# Editing a minibinder against a bacterial DUF4442 protein

The target was a bacterial DUF4442 domain-containing protein.

Target sequence: MTIAATAPQEQANSMLRLYHSFARLPLGAWLFSRALCIKAPYFSSIRPCIRQLKPGLSEWEIKNRRRVRNHLGSVHALAMGNLAELCAGTLMEASLPAHLRWIPKGMQIEYLKKATTELVATAEIADPAALTSGNYEVEVIVKNASGEAVSRALITMWLSEKKQRR

Starting binder sequence: NNPDRRGRPLIVVLDPDSPESDPKLLAVSRDDDGEVVFEEKTEEEFIEYAPEHSDEAEEDAAAARALIANRPAALEAYRALVEFLEENQ

The predicted pose of the binder on its target:
């Protein structure tokens, strides 16, 4: 039996270390999600739960419950925007090389179908090690329980070098 | 925001001055002056305290039970969280 070693990037990345520390607990994904929202409390308004987090992949879910509904019983458009930002931001934190920082510059979001079920947002970076300074677009696809895209967001990140210390 | 009080987050607190003590379930609210108030609850009292969001209260209670029942792993996760929050990123 061969056990794959943890990649060096994952060992150095504080968000991935946090994620893995909570994975030892029952309900670890939920607990990590609540803990992360301490740093970014606004995301707690949609009660999100992480499904996957690794370099190049971030996947989050929310339930269609009263706190996220519009008056018609669908998930509110702004709750989907909240979910998309969370997904893209955690993707960056899990994926970005240690010498780079990121700042979101803007978001474009399209609403493709009514969002009547629980939702899953997914965002990917094919090659995180190749990220460099400059603008980088993250696409977030939000899908319903049937796997149909209900929303698509494009979030522009500005990547820059961290300030060197002397 | 619902003025009928939706601010019933459950906080599991590990006492840093008494690390051997059991964790506490605290209901968090604000008084009329806007000051944060902590009130210790049993799991049963917490579920009854927030009936409008009973599925959410049950989720929070289950999470609290997982932390209480798995204290060594919970403390390791808490230390990782402190490190994460203290990093200047």
């Amino acid at each position: 039996m061969t056990i794959a070693a943890t990649a060096p990037q994952e060992q150095a990345n504080s968000m991935l270390r946090l994620y893995h520390s909570f994975a030892r607990l029952p309900l670890g994904a939920w607990l990590f999600s609540r803990a992360l929202c301490i740093k970014a409390p606004y995301f707690s308004s949609i009660r999100p739960c992480i499904r996957q987090l690794k370099p190049g992949l971030s996947e989050w879910e929310i339930k269609n419950r009263r706190r996220v509904r519009n008056h018609l019983g669908s998930v509110h458009a702004l709750a989907m925007g909240n979910l998309a930002e969370l997904c893209a931001g955690t993707l960056m934190e899990a994926s970005l090389p240690a010498h780079l920082r990121w700042i979101p510059k803007g978001m474009q979001i399209e609403y493709l179908k009514k969002a009547t079920t629980e939702l899953v947002a997914t965002a990917e970076i094919a090659d995180p090690a190749a990220l460099t300074s400059g603008n980088y677009e993250v696409e977030v696809i939000v899908k319903n329980a049937s796997g149909e895209a209900v929303s698509r967001a494009l979030i522009t990140m500005w990547l820059s070098e961290k300030k060197q210390r002397r | 925001n619902n003025p009928d009080r939706r601010g019933r987050p459950l906080i599991v607190v590990l006492d840093p001055d008494s690390p051997e003590s059991d964790p506490k379930l605290l209901a968090v609210s604000r008084d009329d002056d806007g000051e944060v108030v902590f009130e210790e609850k049993t799991e049963e009292e917490f579920i009854e305290y927030a009936p409008e969001h009973s599925d959410e209260a049950e989720e929070d209670a289950a999470a609290a039970r997982a932390l209480i029942a798995n204290r060594p792993a919970a403390l390791e996760a808490y230390r990782a969280l402190v490190e994460f929050l203290e990093e200047n990123q």

All structures and outcomes here are computational predictions, and none was measured in an experiment.

Variant 1 changed the binder by L67F, N70A and Q89N, and ranked lower than the starting design. F67 kept the leucine's contacts with the target's L25 and L31 and also reached F22. But A70 only grazed target L25 and P26, where asparagine had rested, and the binder's E87 lost its salt bridge to target R17. Such losses may have outweighed the ring's extra reach.

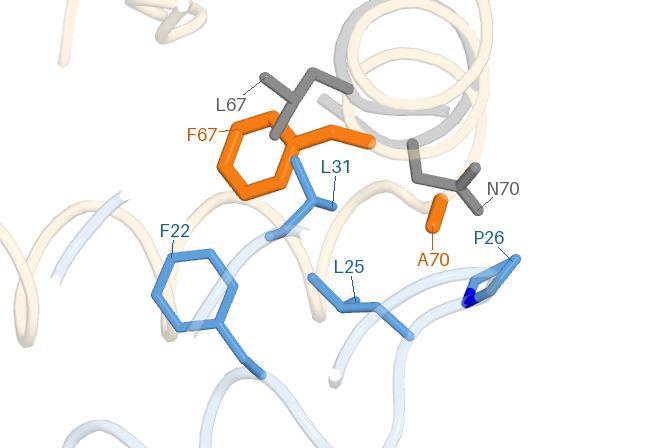
L67F and N70A near target F22, L25, P26 and L31, with old side chains in gray, new ones in orange and target residues in blue. These views use one predicted model apiece and draw its polar contacts as dashes; the text counts only contacts that most of the models share.

Variant 2 combined D55N, A62I and E76P. It ranked far below the starting design, still the running best, and its placement on the target was uncertain. The binder's D55 and E76 had formed salt bridges with target R65 and R24. Both charges were removed, and proline, which lacks a backbone amide hydrogen, may also have disturbed the binder's fourth helix.

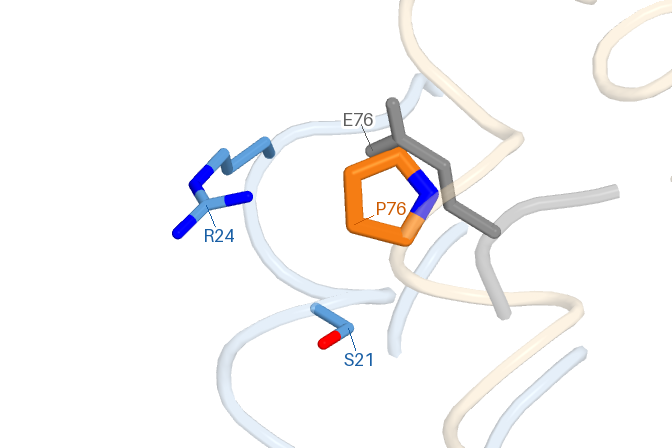
E76P beside target S21 and R24.

Variant 3, with L67Y, N70F and L81V, ranked much worse than the running best. No reliable complex emerged, so only the old contacts offer clues. Binder positions 67 and 70 both lay against target L25, where a pair of rings could have been crowded. The binder's L81 had met target L18 and A35, which a shorter valine might struggle to reach.

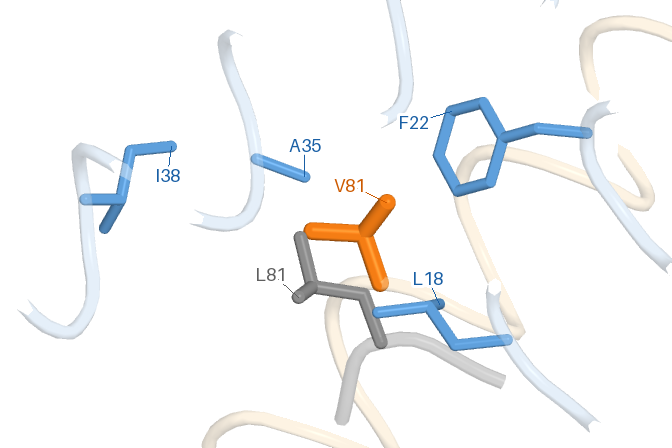
L81V with target L18, F22, A35 and I38.

Variant 4 introduced E56L, E59K and L81S, and ranked lower, with no dependable docked structure. The binder's E56 and E59 had formed salt bridges within a basic patch made of target R47, K63, R65 and R67. Removing one negative charge and reversing the other plausibly hurt there, while serine put a small polar group at a hydrophobic contact.

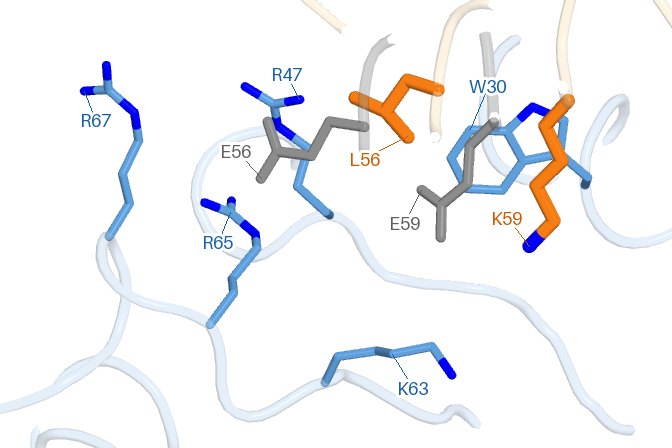
E56L and E59K among target W30, R47, K63, R65 and R67.

Variant 5 carried L67I, A80S and F84W. Its rank was about level with the running best, which stayed in place. W84 met the same target residues as the phenylalanine had (S14, M15, L18, L36 and K39), suggesting room for a larger ring. I67 held on to target L31 but lost L25, and S80 only brushed L18 and S21. Small gains and losses could have cancelled.

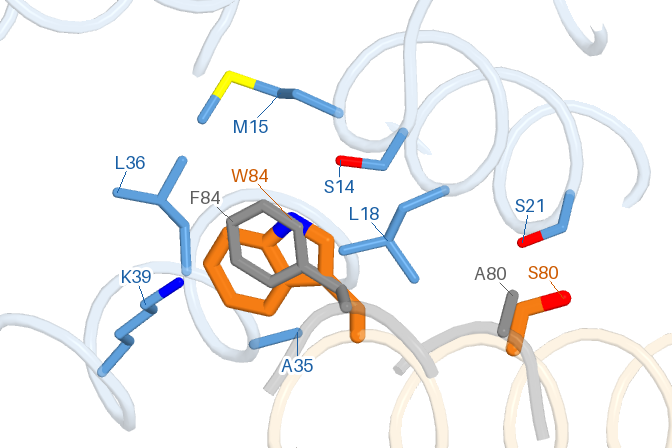
F84W and A80S near target S14, M15, L18, S21, L36 and K39.

Variant 6 tried E56F, A80I and L81F, and ranked far worse. The prediction could not place the binder with confidence. Binder residues 80 and 81 had both touched target L18, so enlarging them together may have overfilled that spot. E56F also gave up salt bridges to target R65 and R67. The result could not be pinned on any single edit.

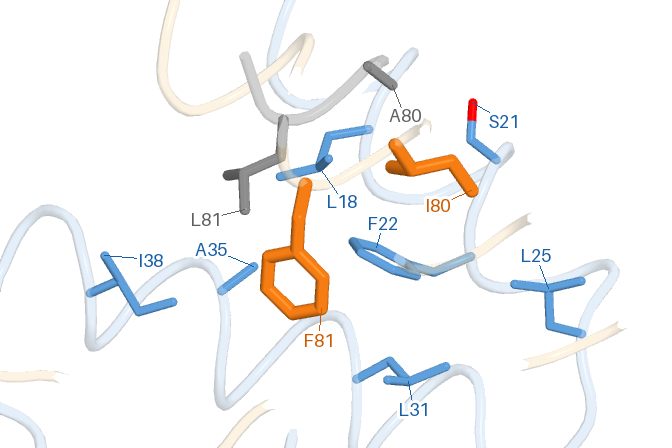
L81F and A80I by target L18, F22, A35 and I38.

Variant 7 brought together E59P, A73E and A77I. This set ranked much lower and left the binding mode unresolved. The binder's A73 and A77 had sat against target L25 and F22, hydrophobic neighbors that may not welcome a charge or a bulky branched side chain. Proline at 59 removed an acid from the basic patch and might have strained the third helix.

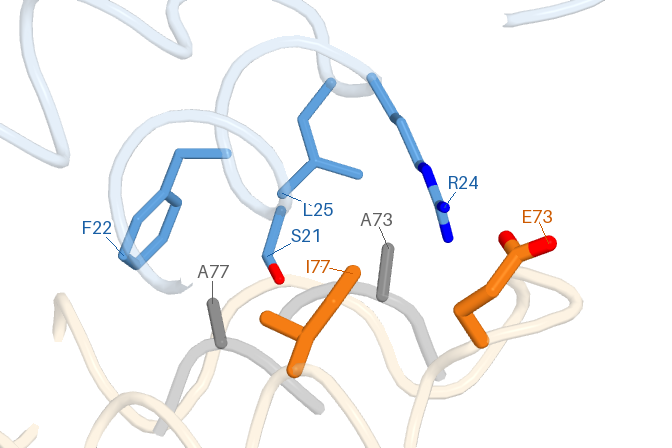
A77I and A73E facing target S21, F22, R24 and L25.

Variant 8 made the edits L67I, N70Y and F84D. It ranked worse, without a trustworthy model of the complex. L67I had already appeared in a variant that held its rank, so suspicion falls more on the others. Aspartate at 84 replaced a ring nestled among target M15, L18 and L36, and burying a charge there would probably be costly.

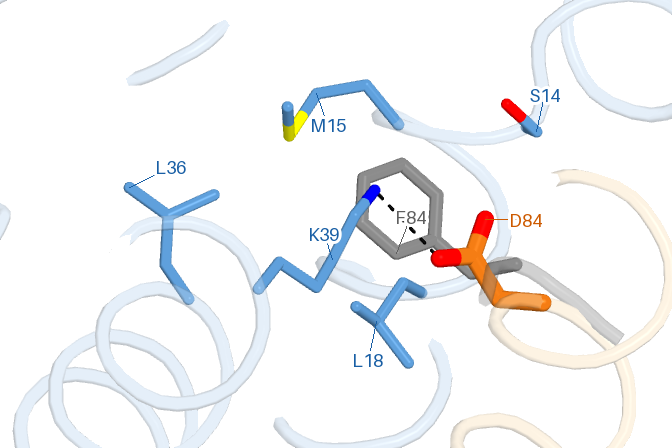
F84D amid target S14, M15, L18, L36 and K39.

Variant 9, carrying R6K, E52Q and D60L, ranked higher and became the running best. Binder position 60 traded a salt bridge with target R47 for leucine contact with W30. Nearby, the binder's D55 picked up R47, while E56 gained packing and a hydrogen bond with W30 but lost its salt bridge to R67. Positions 6 and 52 had no consistent target contact before or after. Covering the tryptophan while another acid paired with R47 is a plausible explanation, though D60L was never tested alone.

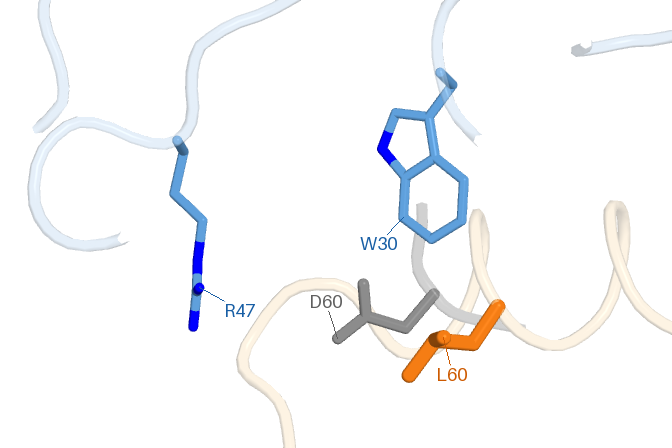
D60L next to target W30 and R47.

Variant 10 added D55G, A66R and E87F to that design, and ranked far lower. Its position on the target was unreliable. Glycine removed the binder's salt bridges to target R47 and R65, and phenylalanine could not reproduce a glutamate side chain's hydrogen bond to S14. Arginine at 66 also put a long, charged group where alanine had touched target P26.

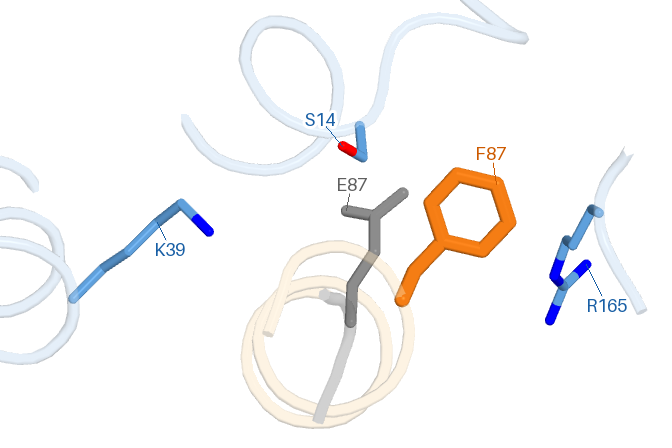
E87F with target S14, K39 and R165.

Variant 11 consisted of L60E, A73W and N88W. It ranked worse than the running best. Yet E60 still touched target W30, W73 reached R24 as well as L25, and W88 made a new contact with K39. These contacts do not explain the drop. One possibility is that W30 prefers a nonpolar partner, since the design with leucine at 60 outranked those with either acid.

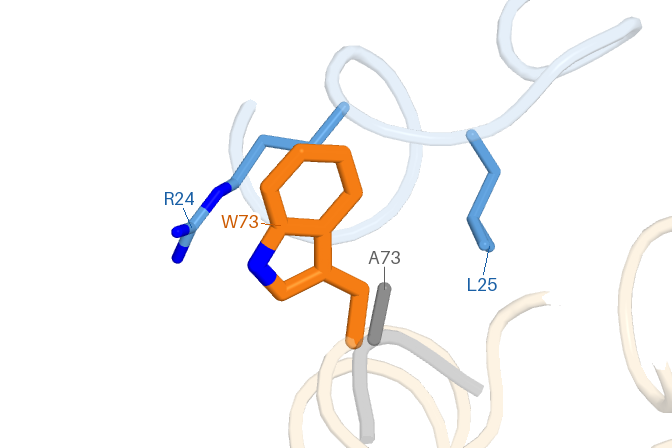
A73W alongside target R24 and L25.

Variant 12 applied A66V, Y78T and L81F. It ranked far higher and took over as the running best. V66 extended the alanine's contact with target P26 to L25 and L27, and F81 added I38 to the leucine's L18 and A35. Position 78 made no steady contact either way. Elsewhere, the binder's P9 gained target P41, and its I11 gained L31 and R34. Fuller hydrophobic packing probably helped, though the credit belongs to the set. L81F had also been in variant 6, so its value may depend on the accompanying edits.

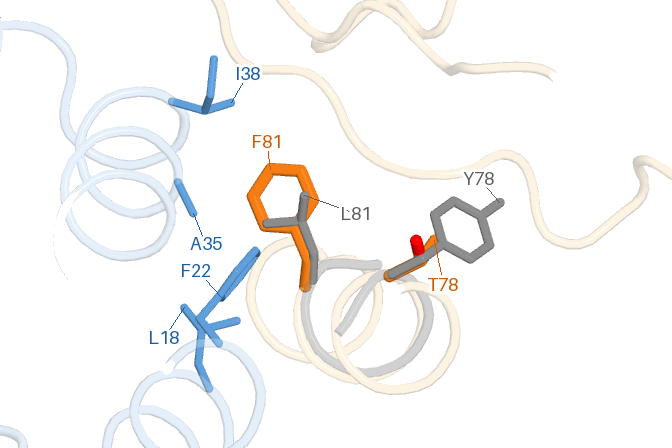
L81F and Y78T near target L18, F22, A35 and I38.

Variant 13 put E56L, V66Y and A74V into the new running best, and ranked far worse. No convincing complex was predicted. Leucine gave up the salt bridge that the binder's E56 now made with target R34. Tyrosine may have been too large for the spot valine occupied against the target's L25, P26 and L27 loop, as arginine may have been earlier.

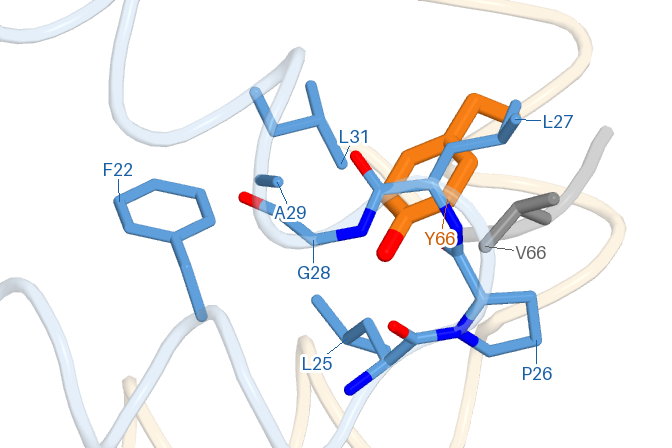
V66Y, laid onto the earlier design's pose, with target F22, L25, P26, L27 and L31.

Variant 14 changed the binder by E59Y, A62Y and A63S. The result ranked much lower, and the docking was uncertain. In the running best, E59 lay against target W30, A62 skimmed L27 and A63 rested on L31. New tyrosines might have crowded this face of the third helix, and serine brought a hydroxyl to a nonpolar contact.

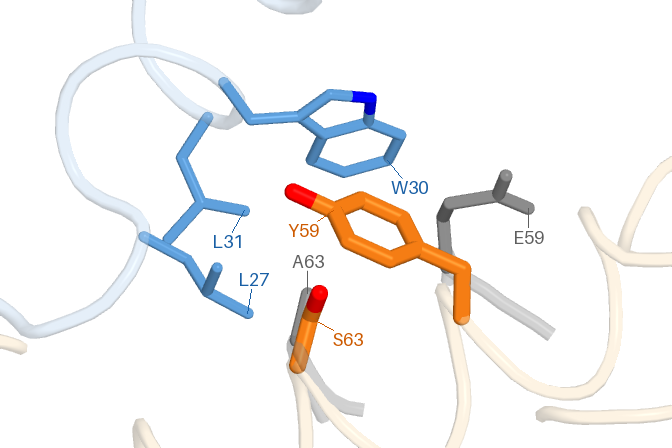
A63S and E59Y opposite target L27, W30 and L31.

Variant 15, with A62F, A63W and F81W, also ranked far below the running best and gave no credible arrangement of the two proteins. Every edit added bulk. Tryptophan at 63 may not fit where a methyl group met target L31, and at 81 it could exceed the space between target L18, A35 and I38.

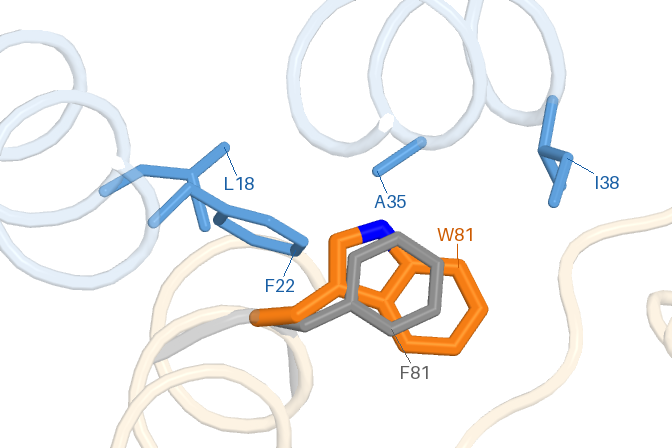
F81W among target L18, F22, A35 and I38.

Variant 16 tested D55E, E56D and E59I. It ranked much worse. E55 kept the salt bridge to target R47 but lost R67. The shorter D56 paired with R47 too, leaving R34 and W30, while I59 still touched W30. Farther away, the binder's P9 and I11 lost the contacts gained in variant 12. Both swapped acids kept their charge, which suggests that side-chain length matters here, although E59I may have contributed.

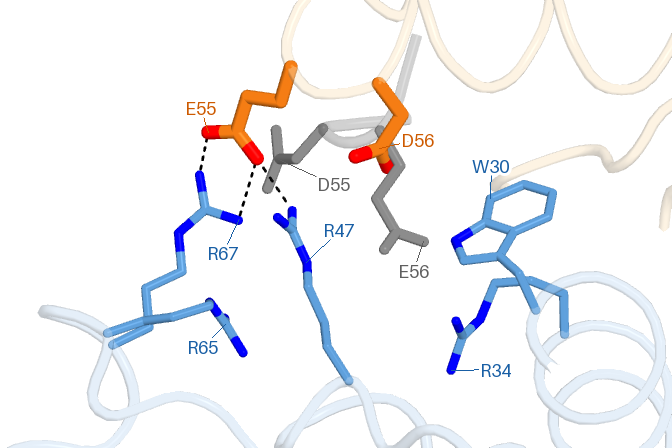
E56D and D55E near target W30, R34, R47, R65 and R67.

Variant 17 combined I11V, E59R and V66A, and ranked far lower, with its binding mode in doubt. The edits at 11 and 66 trimmed binder side chains that had touched target L31, R34, A35 and I38, and the L25 to L27 loop, respectively. Arginine at 59 added positive charge near a basic part of the target. Both thinner packing and repulsion are plausible causes.

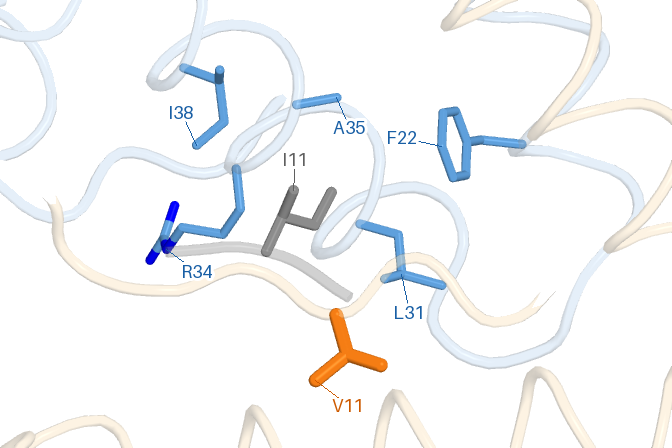
I11V, laid onto the earlier design's pose, with target F22, L31, R34, A35 and I38.

The best design overall was variant 12, which carried R6K, E52Q, D60L, A66V, Y78T and L81F. It ranked far higher than the starting design, and its interface was predicted with confidence.

Final binder sequence: NNPDRKGRPLIVVLDPDSPESDPKLLAVSRDDDGEVVFEEKTEEEFIEYAPQHSDEAEELAAAARVLIANRPAALEATRAFVEFLEENQ

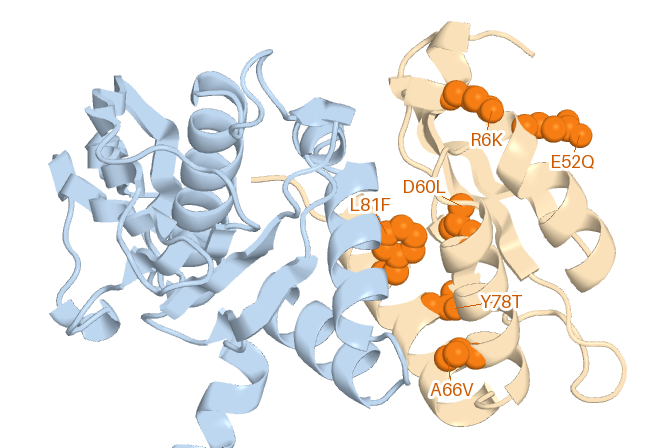
The final complex, with the target in pale blue, the binder in pale orange and side chains that differ from the start as orange spheres.

The predictions favor a binder that covers this target's hydrophobic surface with well-fitted side chains. On the binder's fourth helix, that means F81 against target L18, A35 and I38, an aromatic residue at 84 by M15, L18 and L36, and L85 against I38 and K39. On the third helix, they favor L60 on target W30 and V66 on the L25 to L27 loop. The binder's P9 and I11 extend this surface around target I38, while alanines at 63, 73, 77 and 80 allow a close approach.

Around that core, the predictions favor acids facing target arginines: binder D55 with R47 and R67, E56 with R34, and E76 with R24. Glutamate is also favored at 59, beside target W30, and at 87, which hydrogen-bonds to S14. Since edits always came in groups, the cautions are inferences: avoid removing or resizing those acids, placing proline in the helices, putting charge at 84, or crowding positions 62, 63 and 66 with large rings.